Designing a nanobody against a bacterial plasmid stabilization system protein

How does a binder cover a surface where greasy and charged side chains sit side by side? Burying a nonpolar patch is generally favorable, but burying a charge next to it costs energy unless something replaces the lost water. Our target, a bacterial plasmid stabilization system protein, poses this problem with a helical surface that carries a phenylalanine among arginines and a glutamate, near hydrophobic residues on a strand. Every structure and every effect on binding described here comes from calculation, with no experiment behind it.

The target sequence is: MLMKPLRFIGSSLDDLRNFPDEARRAAGFELRAIQNGLKPSDWRPMPAVGHGVREIHIRVLGEWRVIYAATCREVVFVLHSFQKKT

The starting nanobody is: QVQLVETGGGLVQAGGSLRLSCATSGFDFSKSEGGWYRQAPGKERELVASILTGGRTAYADSVKGRFTISRDNAKNTISLEMNSLKPDDTAVYYCNIVPPDDLFKDNWGQGTQVTVSS

Backbone model:
């Protein structure tokens, strides 16, 4: 299968599951696209965190972020899921 | 029970068009993510296109500009309009639904064959 599995680090899955429903569905859509080799629609690199680390921006019912590592060919690591405040 | 039925496949010459349709039942379609995947003989199943309830879409690079995914919430259908078909598009096409209550529970149809002759 060309679709990469997701591996959630720390509390990232629990935090994602606690997003409001529309934000959670938007994040899931972006992660599924990433699992299939596509880039997310709104993202920035985070080189200070690590090589190939990206921040997905979700702008529905607030500002939400999902941090993931894109460098592994066999798996997508989801490092952090949170609401951006301020 | 979740049911997905694909239609619209067939044999078409290169450069031709087809429209695939996926009739869905047994769940709340209006909040589901939908998609089309394909699998050629001896290859892995791959994403072709996906569409979220708000109309946001994603496409594989190999089909951008040629294929269009759409949804009709009144008819509970997801469609794939395929234009400028190439022999490399030959595959079984599967409808996929992810219900709103489970990010990771995929539901699949039985597939419809698309064959593009040169």
């Amino acid at each position: 299968m060309l679709m990469k599995p997701l591996r959630f680090i720390g509390s990232s899955l629990d935090d994602l599951r606690n997003f409001p429903d529309e934000a959670r569905r938007a994040a899931g859509f972006e992660l599924r696209a990433i699992q299939n080799g596509l880039k997310p629609s709104d993202w920035r690199p985070m080189p200070a965190v690590g090589h190939g680390v990206r921040e997905i921006h979700i702008r529905v019912l607030g500002e939400w972020r999902v941090i993931y590592a894109a460098t592994c060919r066999e798996v997508v690591f989801v490092l952090h899921s949170f609401q951006k405040k301020t | 029970q979740v049911q997905l039925v694909e239609t619209g496949g067939g044999l078409v010459q290169a450069g031709g068009s087809l429209r695939l349709s996926c009739a869905t039942s047994g769940f709340d379609f209006s909040k589901s993510e939908g998609g089309w995947y394909r699998q050629a003989p001896g290859k892995e199943r791959e994403l072709v296109a996906s569409i979220l309830t708000g109309g946001r879409t994603a496409y594989a690079d190999s089909v951008k500009g040629r294929f269009t995914i759409s949804r009709d919430n009144a008819k509970n259908t997801i469609s794939l309009e395929m234009n400028s078909l190439k022999p490399d598009d030959t595959a079984v096409y599967y409808c996929n639904i992810v219900p709103p209550d489970d990010l990771f529970k995929d539901n699949w149809g039985q597939g419809t064959q698309v064959t593009v002759s040169s």

Numbering runs sequentially along each chain and follows no antibody scheme. In the starting model, the binder's E33 in CDR1 and S50, L52, R56 and A58 in CDR2 surround target F29. In CDR3, L103 lies against target L16 and R24, and F104 against target L6, F8 and L13. Binder E33 and D106 both form salt bridges with target R32. Each round mutates the incumbent, meaning the best binder so far.

Round 1 tries K31N/S50G/L52D/L103Q, and predicted binding is greatly reduced. In the incumbent, K31, S50 and L52 together cover target R25 and F29, while L103 adds a backbone hydrogen bond with target R32 to its packing. The variant cannot be placed reliably. Making two interface leucines polar is a plausible cost, but the four mutations cannot be separated.

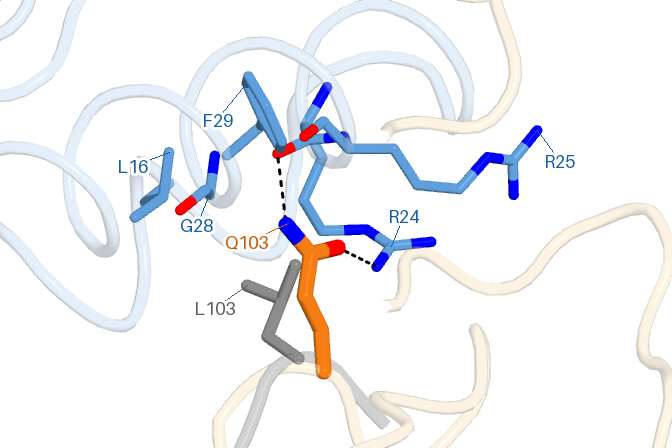
L103Q is shown near target L16, R24, R25 and F29, with the old side chain gray, the new one orange and the target residues blue. These views use one predicted model apiece and draw its polar contacts as dashes; the discussion ignores those that don't recur across predictions.

Round 2, I51V/Y59N, weakens the modelled interaction. These CDR2 residues originally only graze target F29 and L38, respectively, and the variant's pose is uncertain. The contacts do not explain the loss.

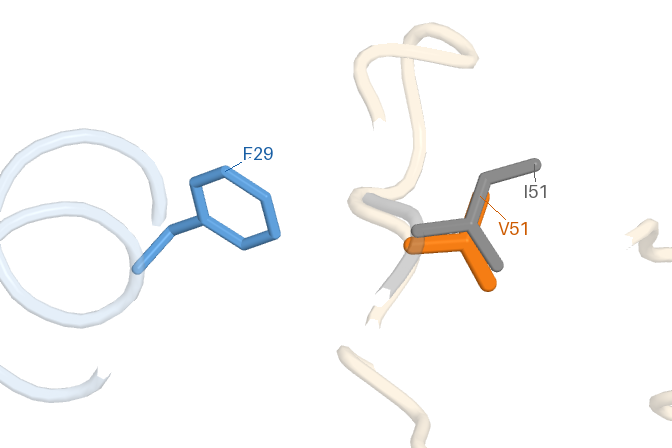
I51V is shown with target F29.

In round 3, I51F/L52V/Y59T/D106E is strongly disfavored by the calculation. No dependable pose emerges. Valine may fall short of target R25 and F29, which binder L52 reaches, and glutamate keeps the charge that pairs with target R32 but on a longer arm.

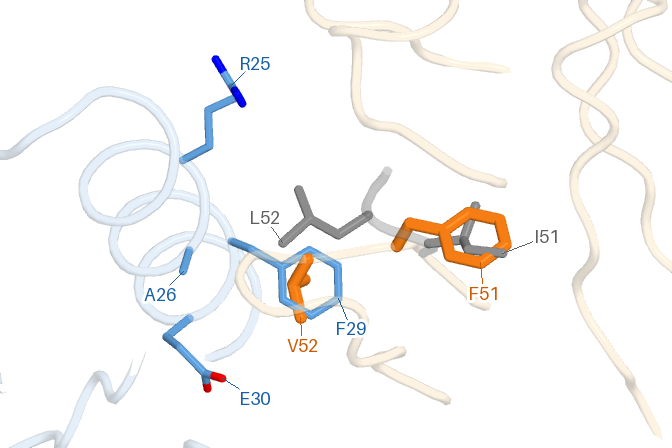
L52V and I51F are laid onto the earlier pose beside target R25, A26, F29 and E30.

Round 4 introduces I51N/L103W, and predicted binding falls steeply. The indole may be too bulky for the spot that leucine occupies against target L16 and R24. This is only an inference, since the new contacts are unknown and binder position 51 turns polar at the same time.

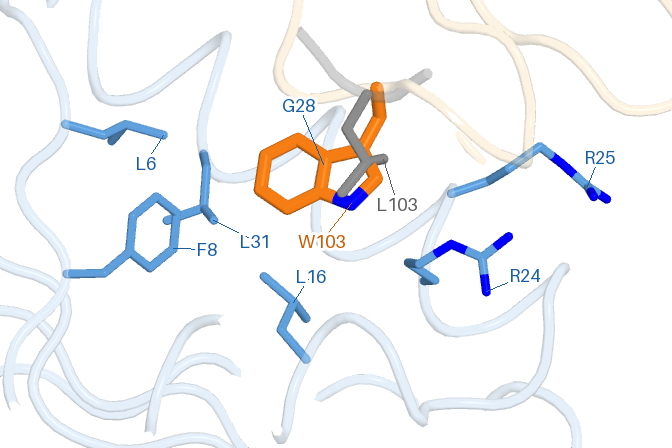
L103W appears among target L6, F8, L16, R24 and L31.

With S50T/L52V/R56E/D106P in round 5, the modelled interaction gets much weaker. Binder R56 had rested on target F29, paired with target E30 and hydrogen bonded to target S41. Glutamate there could repel E30, and proline at binder position 106 cannot keep the salt bridge to target R32. No reliable structure is available to check either idea.

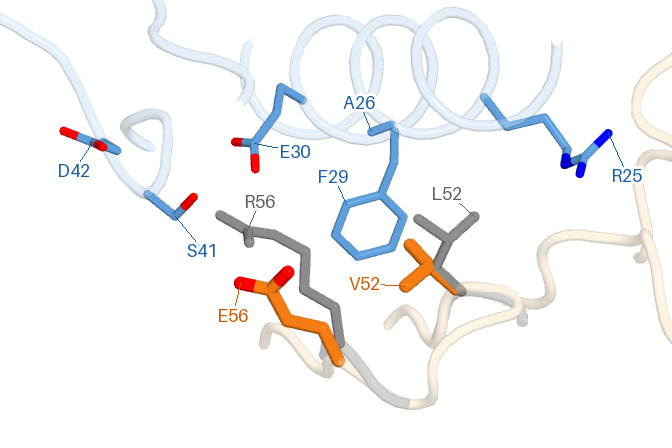
R56E and L52V are overlaid on the earlier pose with target R25, F29, E30 and S41.

Round 6 tests I51L/Y59W, which reduces predicted binding. The variant has no settled pose, and the faint original contacts with target F29 and L38 offer little explanation. These positions may help shape CDR2 itself.

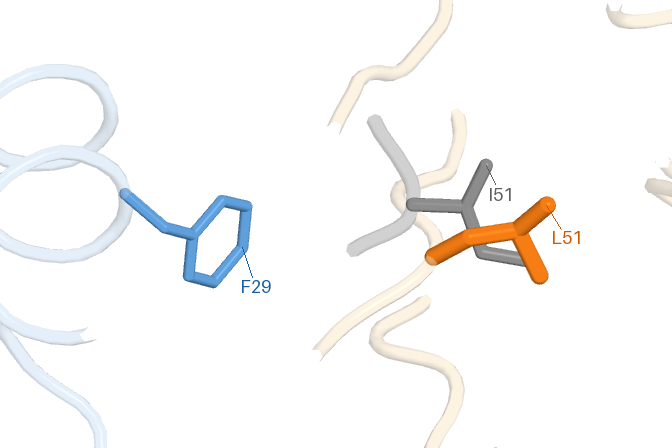
I51L is drawn beside target F29.

Round 7 brings L52R/P100V/F104N/D106Q, and the calculation disfavors it heavily. The binder gives up the ring that meets target L6, F8 and L13, and puts an arginine where leucine had touched target R25. Either could hurt, but with four mutations and an unresolved pose, neither can be singled out.

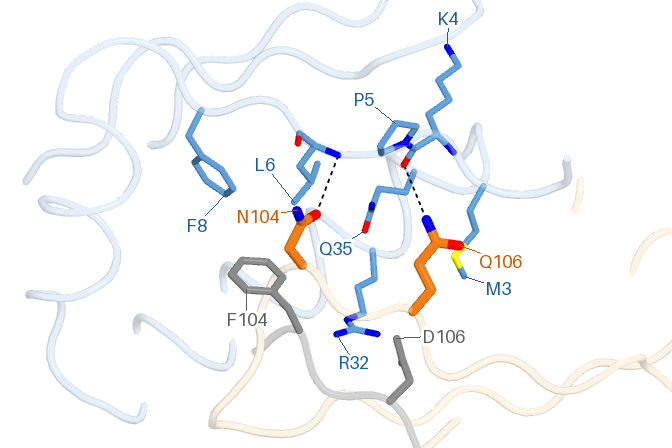
F104N and D106Q are shown with target M3, L6, F8, R32 and Q35.

Round 8 tries G55R/D102G, and predicted binding is greatly improved. Neither position, one in CDR2 and one in CDR3, holds a lasting contact with the target before or after, so direct contacts do not explain the gain. Removing one glycine and adding another may change the shapes the loops prefer. Both mutations enter the incumbent.

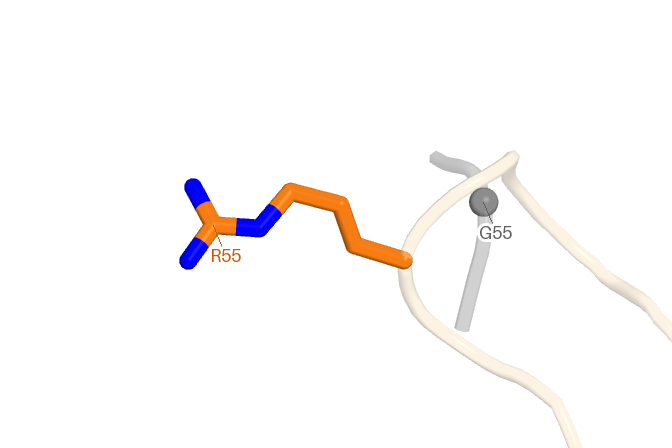
G55R is shown with the old binder laid onto the new pose and no target residue close enough to draw.

In round 9, T57I strengthens the modelled interaction. This CDR2 position only brushes target F29 with either side chain, but over in CDR3, P100 gains a backbone hydrogen bond to target R25. The benefit may therefore be indirect, through a shift in how the binder sits. T57I is carried forward.

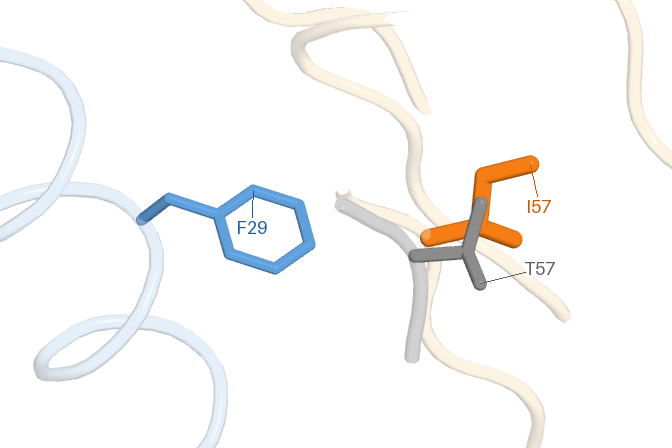
T57I appears next to target F29.

Round 10 makes the single mutation L103F, and predicted binding is sharply reduced. Leucine fits against target L16 and R24, whereas the phenylalanine variant finds no convincing pose. Both side chains are hydrophobic, so size and shape are the likely issue, in keeping with the tryptophan of round 4.

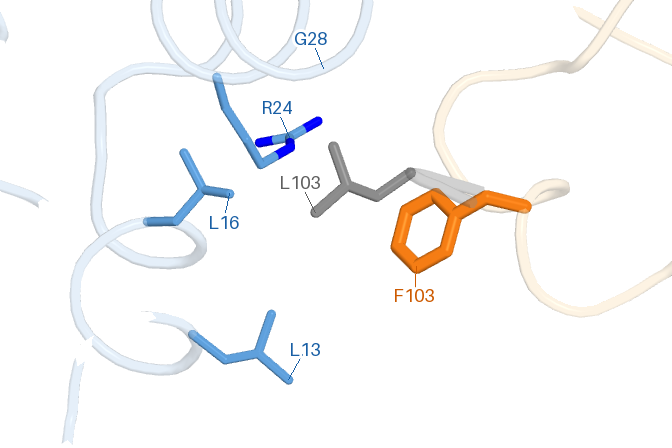
L103F is laid onto the earlier pose near target L13, L16, R24 and G28.

Round 11, I57V/P100S/D101E/L103Y, is strongly disfavored by the calculation. Binder P100 had made backbone hydrogen bonds to target R24 and R25 and leaned on R25, which serine hardly reaches. Binder Y103 and E101 keep no consistent contact, and framework Y37 loses its packing against target N36, while V57 still grazes target F29. This stretch of CDR3 seems to loosen, again with an aromatic residue at position 103.

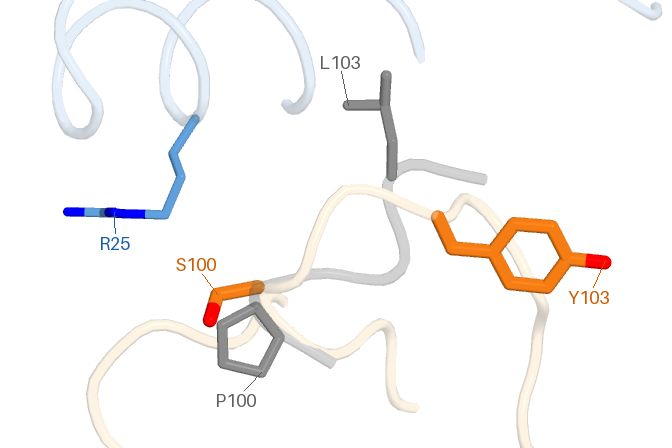
L103Y and P100S are shown near target R25, with the old binder laid onto the new pose.

With L52I/R56Y in round 12, the modelled interaction becomes far weaker. In the incumbent, L52 covers target R25 and F29, and R56 lies on target A26 and F29 while pairing with E30. The variant cannot be positioned with confidence, so the loss could come from the altered branching at 52, the change at 56, or both.

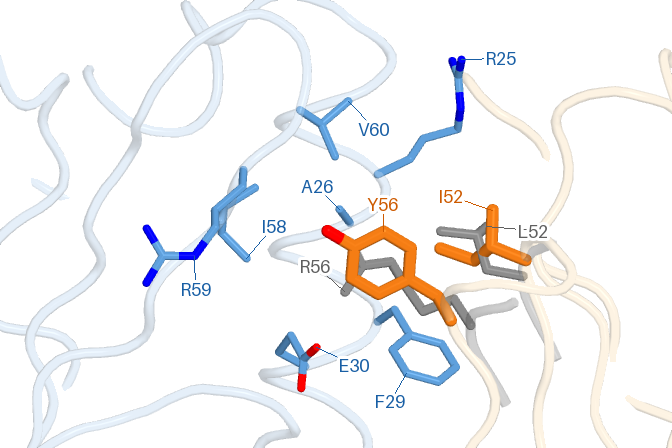
R56Y and L52I are drawn with target R25, A26, F29, E30 and V60.

Round 13 tests K31R/P100L/L103M/D106A, and predicted binding is reduced. Binder R31 gains salt bridges to target D21 and E22 and a backbone hydrogen bond to target R25, though like the lysine it sits near that residue's positive charge. Binder M103 preserves the leucine's packing and makes a backbone hydrogen bond to target R32. However, binder L100 lacks the proline's backbone hydrogen bonds, A106 lets go of target R32, and S50 stops packing against target F29. Apparently the losses outweigh the new ion pairs.

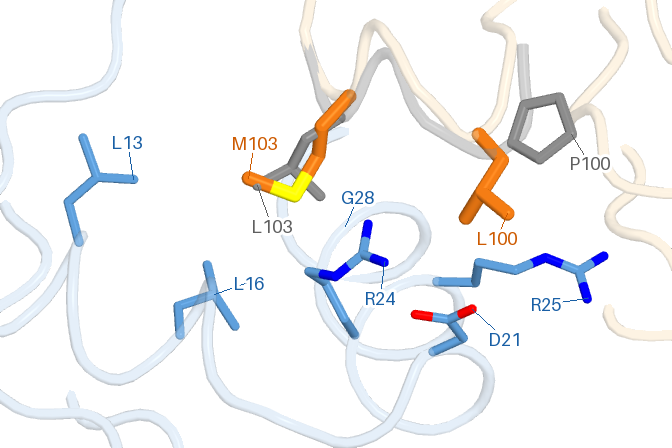
L103M and P100L appear among target L13, L16, D21, R24 and R25.

In round 14, R56A alone greatly weakens the modelled interaction. A methyl group can offer neither the arginine's reach across target A26 and F29 nor its salt bridge to target E30, and no trustworthy pose remains. The side chain evidently matters, but truncation removes bulk and charge together and cannot tell us which counts more.

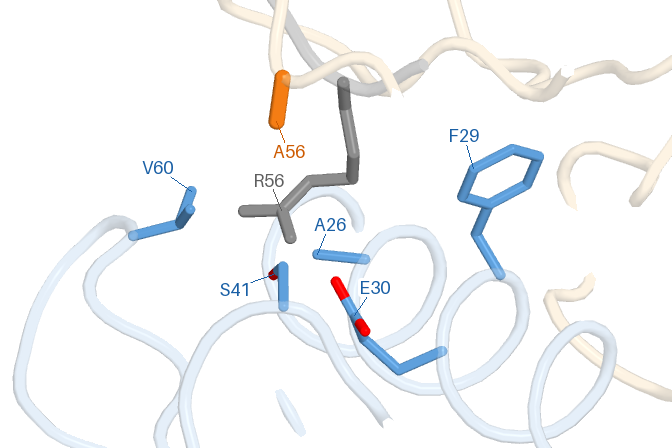
R56A is shown with target A26, F29, E30, S41 and V60.

Round 15 introduces S50A/I51V, which the calculation disfavors by a wide margin. Binder S50 had rested against target F29, with I51 scarcely in contact, and the variant's placement is uncertain. The contacts do not account for so large a loss from such small chemical changes.

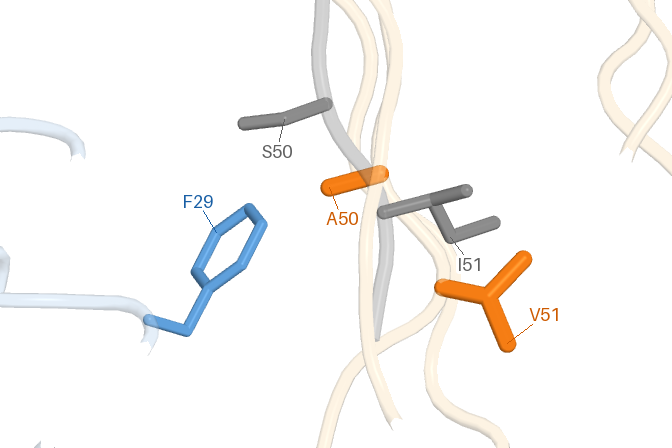
S50A and I51V are drawn beside target F29.

Round 16 brings K31P/S50R, and predicted binding is much reduced. The incumbent's K31 lies against target R25 despite their like charges, and its S50 against target F29. Proline may distort CDR1, and arginine may crowd the target's ring, but without a firm pose these remain guesses.

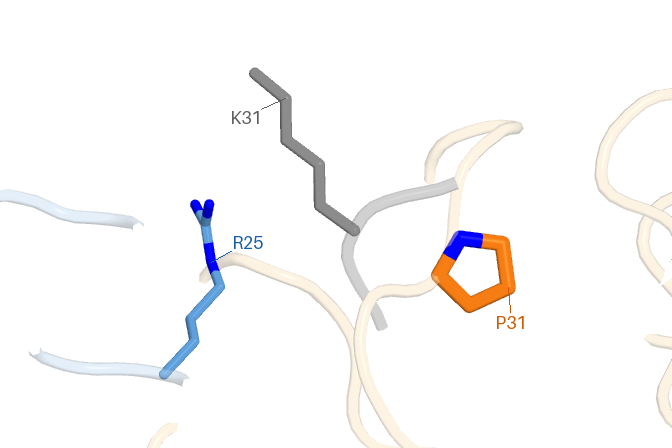
K31P is overlaid on the earlier pose next to target R25.

Round 17 tries G34V/G54P/R56Y/D106Q, and it is favored by the calculation. Binder Y56 gives up the salt bridge but packs against target A26, F29, E30 and V60, and Q106 likewise trades an ion pair with target R32 for packing. Binder S50 loses its packing against target F29. The new V34 and P54, like the glycines they replace, make no lasting target contact, though they may stiffen the loops. Tyrosine's broad ring plausibly suits this surface, but no single mutation can take the credit, and both R56Y and D106Q were disfavored earlier in other company. All four are kept.

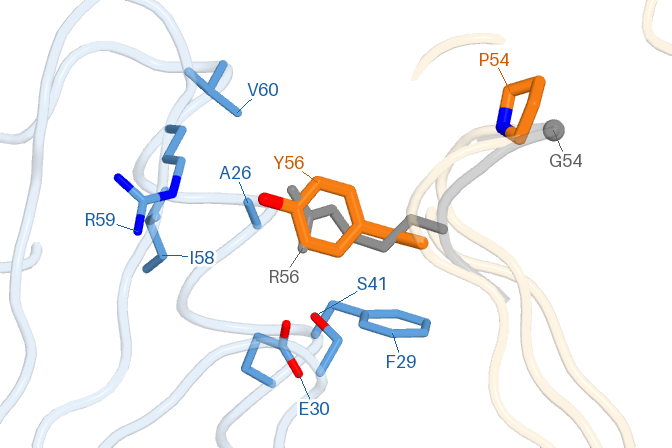
R56Y and G54P are shown with target A26, F29, E30, I58 and V60.

The best design is thus that of round 17, which carries G34V/G54P/G55R/R56Y/T57I/D102G/D106Q. Its predicted binding is greatly improved over the start, and its interface is modelled with confidence.

Its sequence is: QVQLVETGGGLVQAGGSLRLSCATSGFDFSKSEVGWYRQAPGKERELVASILTPRYIAYADSVKGRFTISRDNAKNTISLEMNSLKPDDTAVYYCNIVPPDGLFKQNWGQGTQVTVSS

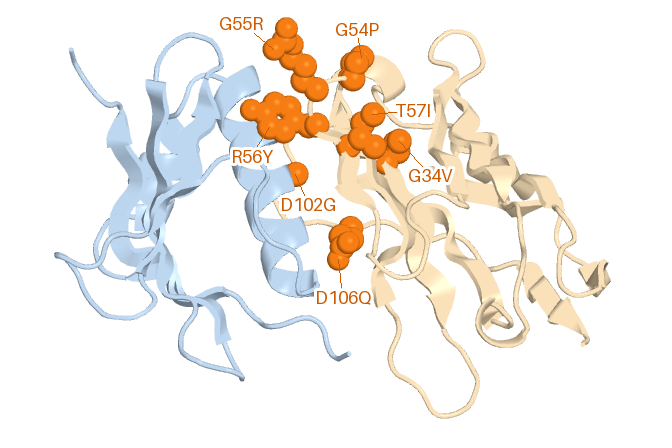
The whole final complex is shown with the target pale blue, the binder pale orange and the side chains that differ from the start as orange spheres.

The predictions favor a binder that surrounds target F29, using E33, L52, A58 and a large side chain at position 56. Arginine or tyrosine can serve there, depending on the other residues, whereas alanine is costly. In CDR3 they favor P100 against target R24 and R25, leucine at 103 beside target R24, and F104 on target L6 and F8. Target R32 keeps an acidic partner in binder E33, so position 106 can be neutral. The framework contributes too, with Y37 and L47 at target N36, and E44 at target M1 and L2.

The calculations argue against aromatic residues at binder position 103. Every variant that alters binder K31, S50, I51, L52, Y59 or P100 is also disfavored, although those mutations always come in combination. Finally, positions with little or no target contact deserve attention, since every gain in predicted binding includes a mutation at one of them.